# Fitting a minibinder to a plasmid stabilization protein

The surface this binder covers on its target, a plasmid stabilization protein, runs from a helical face across a hydrophobic patch of strands to loops rich in charged side chains. The binder is a 91-residue miniprotein. Its first helix rests on the helical face, while its second lies along the strands and loops.

Target sequence: MDIELTNFFKKKAQKLIKKDPSLNSALKKQINLFRSNPFYPSLHLHKLQGKRSEQYAIKIKSDLRALSIKSMDKKDTYIFFDLVTHDEY

Starting binder: GSSPEDLEEWIRFLDGGLKIPPLEREIDRLSDLKVRYAMRIMRAERAAAAAAASGGPSEGMVSPEEYRRLRTNQSKTVKALREAKAKKAAQ

Structure prediction before any mutation:
């Protein structure tokens, strides 16, 4: 699976890692797992519900999720655009 | 999609070692815009499908003129992104 990372996603990751350095390895691990097999069980890949049903989430840590959409212009590509806590869904 | 070199640079950025080069930052900024237009288009299309199914208007519908504007802006953003990626590949 191919990925794209937005500027907003990268900057937010940097801010969150500054607050919690263990996030660095968790992000690297989960993004690499997604590239290898997006259906790997620990990723918990799923569509959001309701007004955000175009968005997908994967688990990074117990309370942290990475949000993405499918690319409209490239097949087999997800664009990661945000990092959110479970309550921010 | 992303190349292995792009991911390695992002990983090094997360480690605080190397900064993302300026052309790659522009590529990532264009990806931000692409996502914004894509989500607006997808929501407008979903609203139109819901309206067709219910036989009445649906929340989130946009005018045909606004829909064409969104599609045009998305196309321009995708083109600019491809041009920036091609410039990076030539370096």
């Amino acid at each position: 699976m191919d990925i794209e990372l937005t500027n907003f996603f990268k900057k937010k990751a940097q801010k969150l890692i500054k607050k919690d350095p263990s996030l660095n390895s968790a992000l690297k691990k989960q993004i690499n797992l997604f590239r290898s097999n997006p259906f790997y069980p620990s990723l918990h890949l799923h569509k959001l519900q309701g007004k955000r049903s175009e968005q997908y989430a994967i688990k990074i840590k117990s309370d942290l999720r990475a949000l993405s959409i499918k690319s409209m212009d490239k097949k087999d590509t997800y664009i990661f655009f945000d990092l959110v806590t479970h309550d921010e869904y | 999609g992303s190349s292995p070199e792009d991911l390695e640079e992002w990983i090094r950025f997360l480690d605080g070692g190397l900064k993302i080069p300026p052309l790659e930052r522009e590529i990532d900024r264009l990806s931000d815009l692409k996502v914004r237009y894509a989500m607006r288009i997808m929501r407008a299309e979903r609203a139109a499908a819901a309206a067709a199914a219910s036989g009445g208007p649906s929340e989130g519908m946009v005018s045909p003129e606004e829909y064409r504007r969104l599609r045009t802006n998305q196309s321009k953003t995708v083109k600019a992104l491809r041009e920036a990626k091609a410039k990076k590949a030539a370096q």

Every structure and binding effect here is computed, not measured. Each mutant makes one swap in the best design so far, which at first is the starting binder. Swaps always refer to binder residues.

## Helix 2 along the strands and loops

Suppose D28->N goes into helix 2. What happens to binding?

Result: Predicted binding decreases. The binder's D28 rests against target N7 and forms a salt bridge with target K10. Asparagine has nearly the same shape but no charge, so losing that attraction may contribute. The mutant has no reliable modelled pose to confirm it.

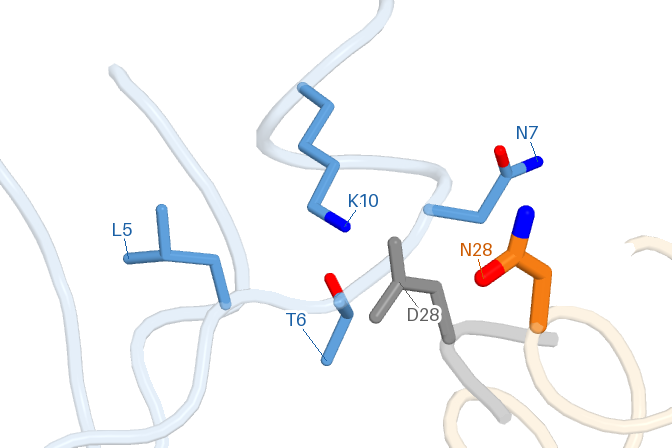
D28->N near target L5, T6, N7 and K10, with the old side chain in gray, the new one in orange and target residues in blue. The close-ups each come from a single predicted structure, whose polar contacts are dashed; a bond that most other predictions lack is treated as absent in the text.

Would the D28->I mutant bind more weakly than the best design so far, or more strongly?

Result: Far more weakly, the prediction says. Isoleucine puts a branched hydrocarbon where aspartate meets the target's polar N7 and K10. No dependable pose emerges, but a mismatch in both shape and polarity is plausible.

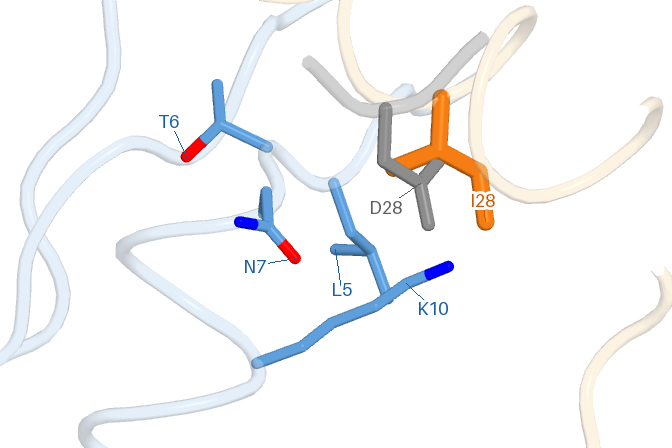
D28->I laid onto the earlier design's pose, beside target L5, T6, N7 and K10.

Is V35->K worth synthesizing if the goal is tighter binding?

Result: No, it is predicted to bind far worse. The binder's V35 nestles against target I69, I79 and F81, the hydrophobic patch on the strands. The mutant's placement is uncertain, but burying a long, charged lysine there would likely be costly.

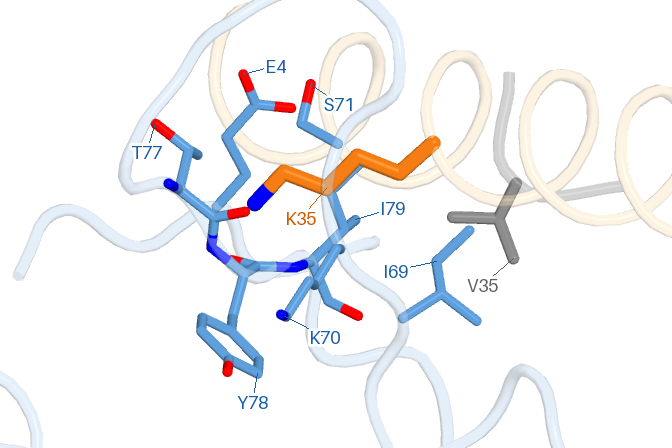
V35->K laid onto the earlier design's pose, with target residues including E4, I69, S71 and I79.

How does D28->E affect the bound state?

Result: The modelled bound state is destabilised. Glutamate keeps the charge that pairs with target K10 but carries it one carbon farther out. Negative charge alone therefore seems insufficient. Fit beside target N7 may matter, though there is no trustworthy pose to check.

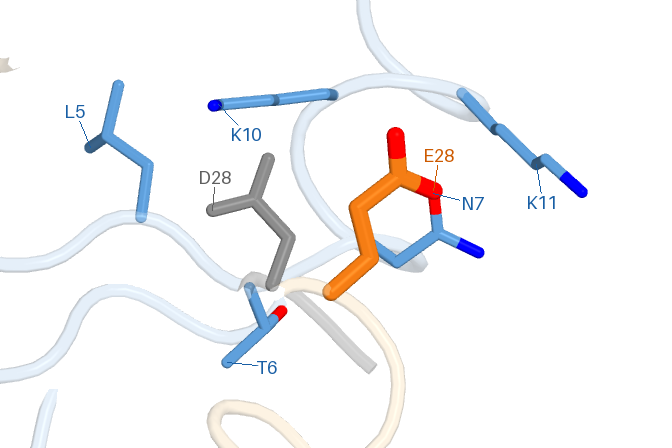
D28->E laid onto the earlier design's pose, near target T6, N7, K10 and K11.

How does R46->L, farther along helix 2, change affinity?

Result: It lowers predicted affinity sharply. The binder's R46 hydrogen bonds to target S53 and the backbone of K51, and forms a salt bridge with target E54. Leucine's side chain can do none of this and is probably a poor neighbour for such a polar loop. The mutant cannot be placed with confidence.

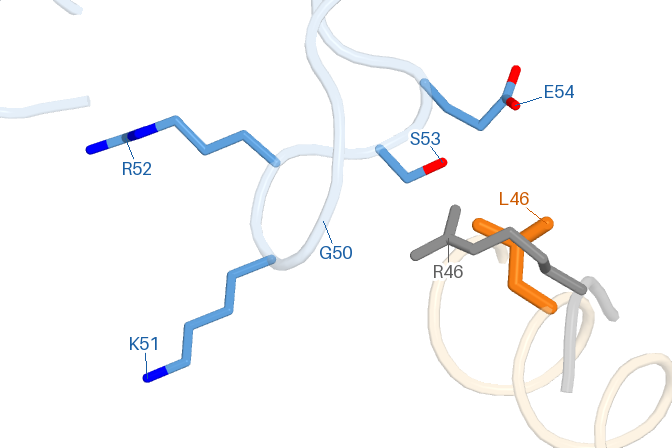
R46->L beside target G50, K51, R52, S53 and E54.

## Helix 1 on the helical face

If F13->E is introduced, what happens to binding?

Result: Computed binding drops steeply. The binder's F13 lays its ring against target Q14. Glutamate replaces that broad surface with a charge that prefers water, which may loosen helix 1, although the new arrangement is unresolved.

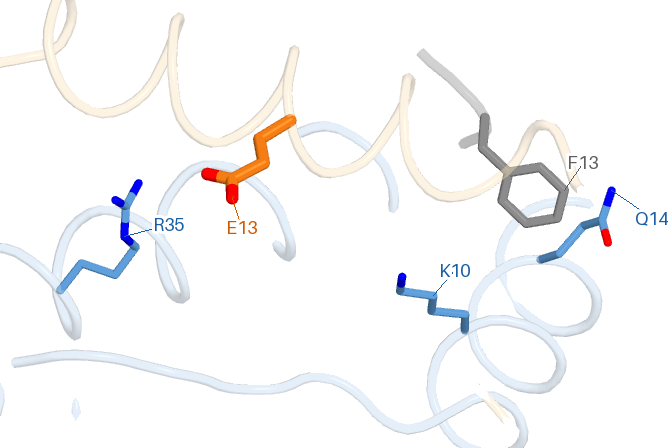
F13->E laid onto the earlier design's pose, with target K10, Q14 and R35.

## Around the target's M72 to K74 loop

Would A38->Y, in helix 2, weaken binding or strengthen it?

Result: It is expected to weaken it greatly. The binder's A38 touches target M72 with just a methyl group. The model finds no convincing pose with tyrosine, and a likely reading is that the ring has too little room.

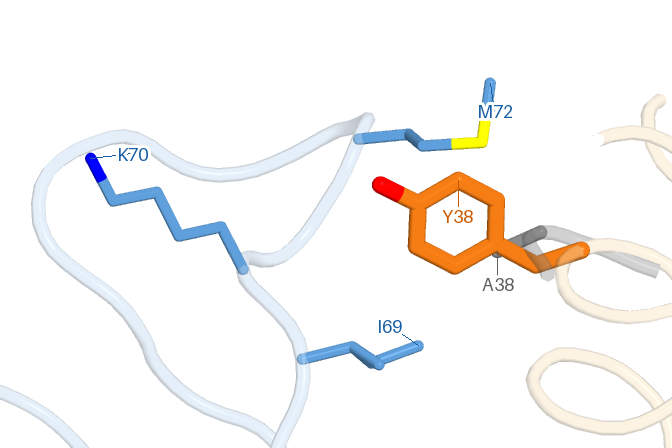
A38->Y next to target I69, K70 and M72.

Is K34->Y, a turn earlier on the same helix, worth making for tighter binding?

Result: Yes, it is predicted to bind far better. The binder's K34 forms salt bridges with target E4 and D73. Tyrosine gives these up, but hydrogen bonds to target S71 and D73 and to the backbone of M72 and D73, while lying against D73 and I79. A rigid ring with a polar tip seems well suited to this junction of strand and loop.

Elsewhere, binder L14 gains a backbone hydrogen bond to target N24 and contact with target K28, and binder E24 pairs with target K10. This mutant becomes the best design so far.

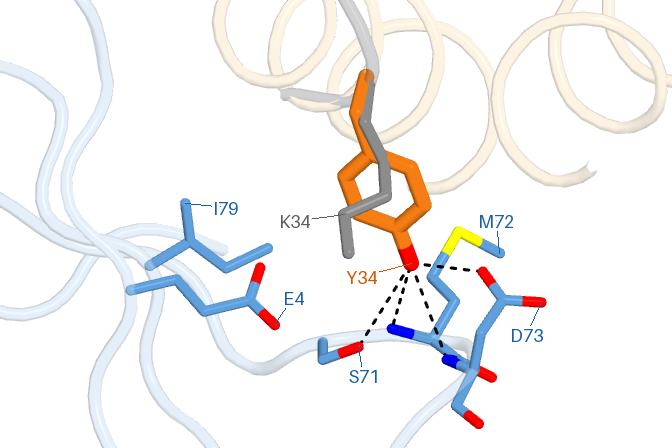
K34->Y among target E4, S71, M72, D73 and I79.

What does G1->H, at the binder's N-terminus, do to the bound state?

Result: The computed bound state is essentially unaltered. Glycine only grazes target D2, and histidine only brushes target K74, so this loop position probably offers little grip. Binder W10 picks up contact with target A13 without evident benefit, and G1 stays.

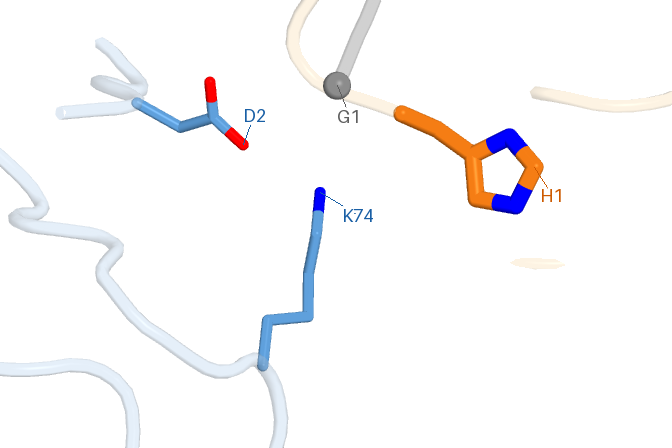
G1->H with target D2 and K74.

How does Y34->R change affinity for the target?

Result: Predicted affinity falls a long way. Arginine forms a salt bridge with target E4 but loses tyrosine's hydrogen bonds and packing around target S71, M72, D73 and I79. The contacts that binder L14 and E24 had gained vanish too. With lysine and arginine both far behind, this site appears to value the ring and hydroxyl over positive charge.

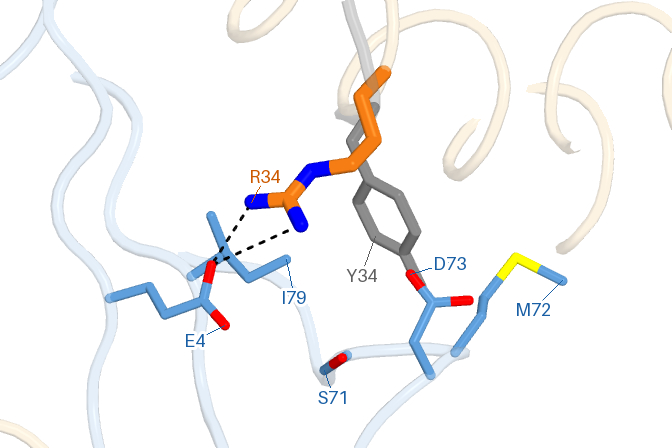
Y34->R among target E4, S71, M72, D73 and I79.

## The central stretch of helix 2

Suppose D28->G is introduced. What happens to binding?

Result: Predicted binding stays about where it is. In this design, binder D28 touches target N7 and K10, forms a salt bridge with K10, and shares a backbone-to-backbone hydrogen bond with N7. Glycine keeps only the backbone bond. The backbone of binder R25 gains a hydrogen bond to target N7, while binder L14 loses its bond to target N24 and binder E24 its bridge to target K10.

So the charge at position 28 looks dispensable, at least with Y34 present. Perhaps an ill-fitting side chain costs more than none, but the earlier swaps here were made alongside K34, which clouds the comparison. D28 is retained.

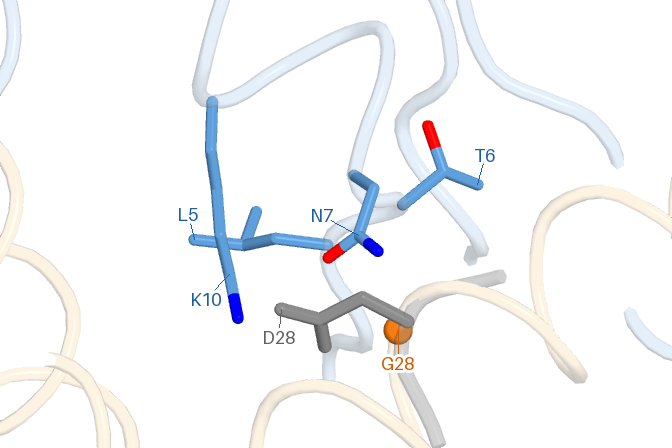
D28->G near target L5, T6, N7 and K10.

Would the V35->E mutant be a weaker binder or a stronger one?

Result: Much weaker, by prediction. Valine's contact with target I69, I79 and F81 gives way to a complex with no settled pose. Both charges have now fared badly here, suggesting that the patch needs a nonpolar partner.

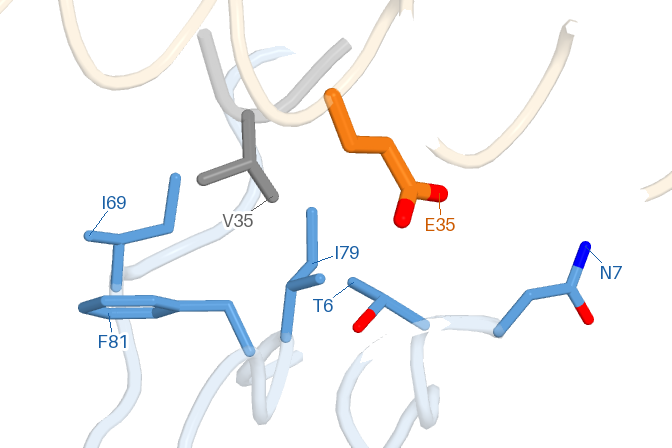
V35->E with target T6, N7, I69, I79 and F81.

Does A38->L merit synthesis as a tighter binder?

Result: No, its computed binding is far worse. Leucine is hydrophobic enough to suit target M72, which alanine touches, yet it yields no reliable pose. Together with the tyrosine mutant, this points to size as the likely problem.

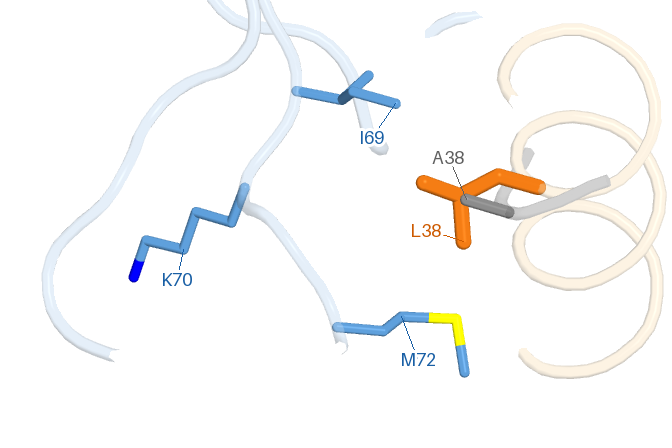
A38->L next to target I69, K70 and M72.

What is the impact of S31->T on the bound state?

Result: The modelled bound state is stabilised. Serine and threonine both sit against target T6, but binder V35 now reaches T6 as well, and binder W10 gains contact with target L27. Threonine's extra methyl group may make the local fit snugger, though the contacts don't establish that. T31 joins Y34 in the best design so far.

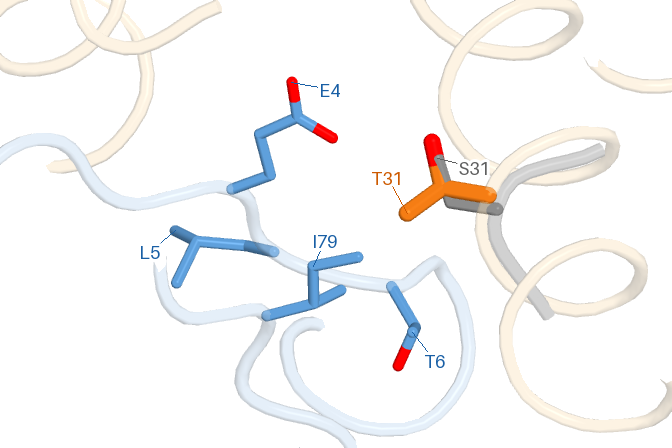
S31->T beside target E4, L5, T6 and I79.

## The rim of the interface and beyond

How does T72->E, in helix 3, change affinity?

Result: It leaves predicted affinity about the same. Neither side chain makes lasting contact with the target, which probably explains the indifference. Binder L7 loses its contact with target R35 at no apparent cost, and the swap is not kept.

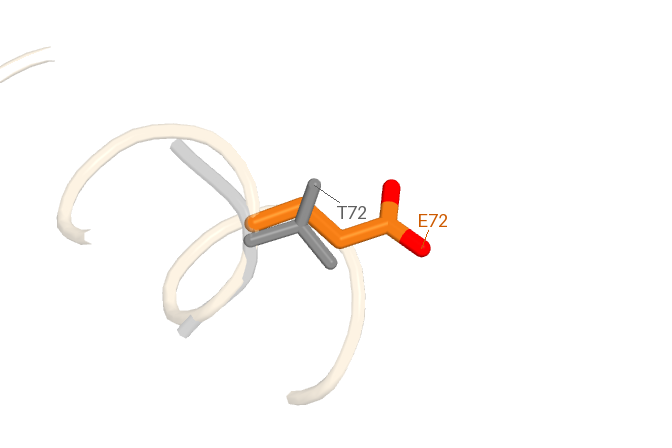
T72->E, with no target residue close enough to be drawn.

If R46->P goes into helix 2, what happens to binding?

Result: Binding is expected to decrease. Arginine's bonds to target K51, S53 and E54 disappear, and proline makes no stable contact in return. Binder W10 also loses touch with target I31. Proline can distort a helix, but since leucine also lost ground here, the missing polar network is the simpler explanation.

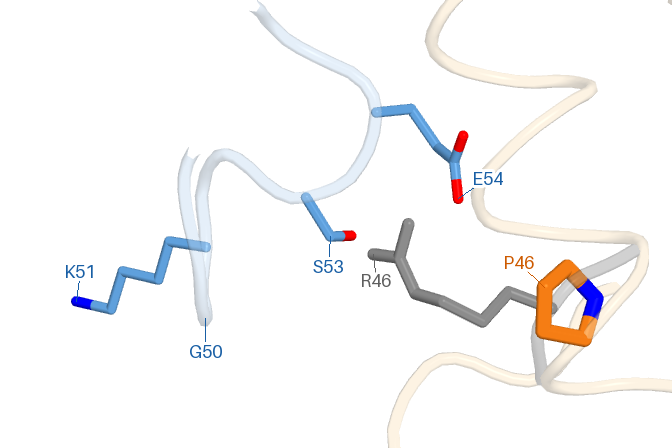
R46->P beside target G50, K51, S53 and E54.

Would I11->M, in helix 1, make binding weaker or stronger?

Result: Probably neither, as the two are predicted to be roughly equal. Both side chains lean on target K28, which seems to accept either nonpolar shape. Packing lapses between binder S2 and target D2, and between binder W10 and target I31. I11 stays.

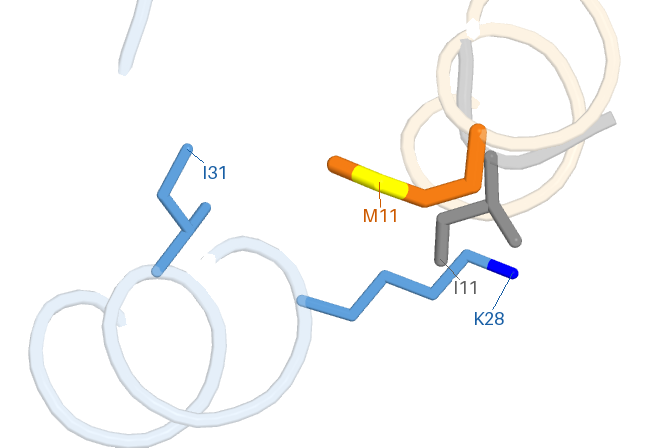
I11->M with target K28 and I31.

Is K85->R, in helix 3, worth synthesizing for tighter binding?

Result: Probably not, since computed binding looks unchanged. Lysine and arginine each form a salt bridge with target E4 while sitting near the like charge of target K74. The same attraction and repulsion appear to persist, and K85 is kept.

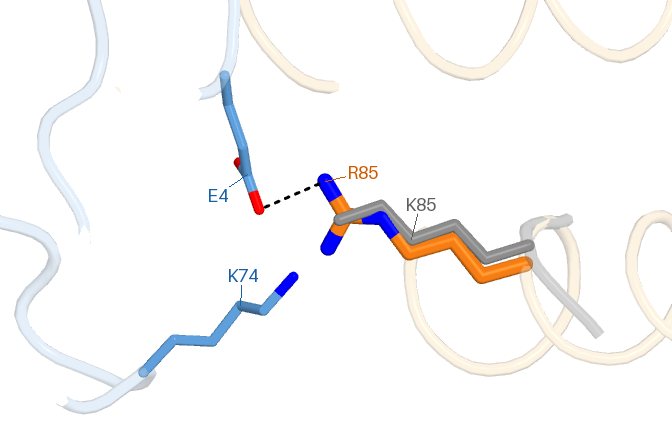
K85->R with target E4 and K74.

## The whole interface

The best design overall carries S31->T/K34->Y and is predicted to bind far better than the start, with a confidently modelled interface.

Final binder: GSSPEDLEEWIRFLDGGLKIPPLEREIDRLTDLYVRYAMRIMRAERAAAAAAASGGPSEGMVSPEEYRRLRTNQSKTVKALREAKAKKAAQ

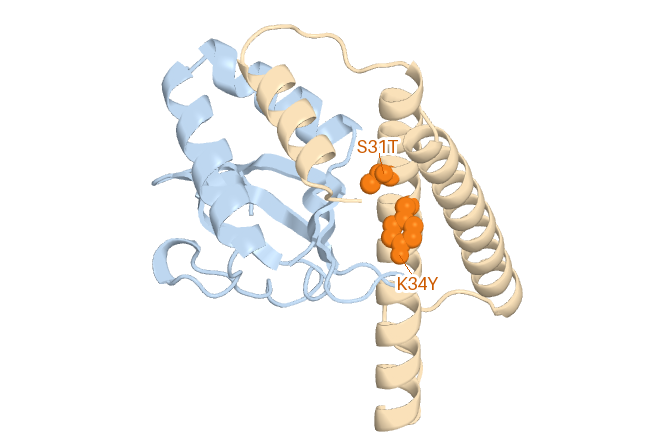
The final complex, with the target in pale blue, the binder in pale orange and the side chains changed by S31->T/K34->Y as orange spheres.

What does this target want from a binder? The predictions favor a closely fitted helix 2. Tyrosine at binder position 34 brings the largest gain, packing against target I79 and hydrogen bonding along S71 to D73. Position 35 favors a nonpolar residue such as valine over the strands, position 38 a small alanine beside target M72, and position 31 threonine over serine against target T6.

On either side of that core, the predictions favor arginine at binder position 46 for the target's K51 to E54 loop, and phenylalanine at 13 against target Q14. Position 28 accepts aspartate or, with Y34 present, glycine. Binder W10, D32 and M39 also sit in the modelled interface, but no swap tests them.

The changes to avoid, by these predictions, are charge at 35, bulk at 38, lysine or arginine at 34, glutamate at 13, leucine or proline at 46, and asparagine, glutamate or isoleucine at 28. The swaps tried at 1, 11, 72 and 85 make little predicted difference.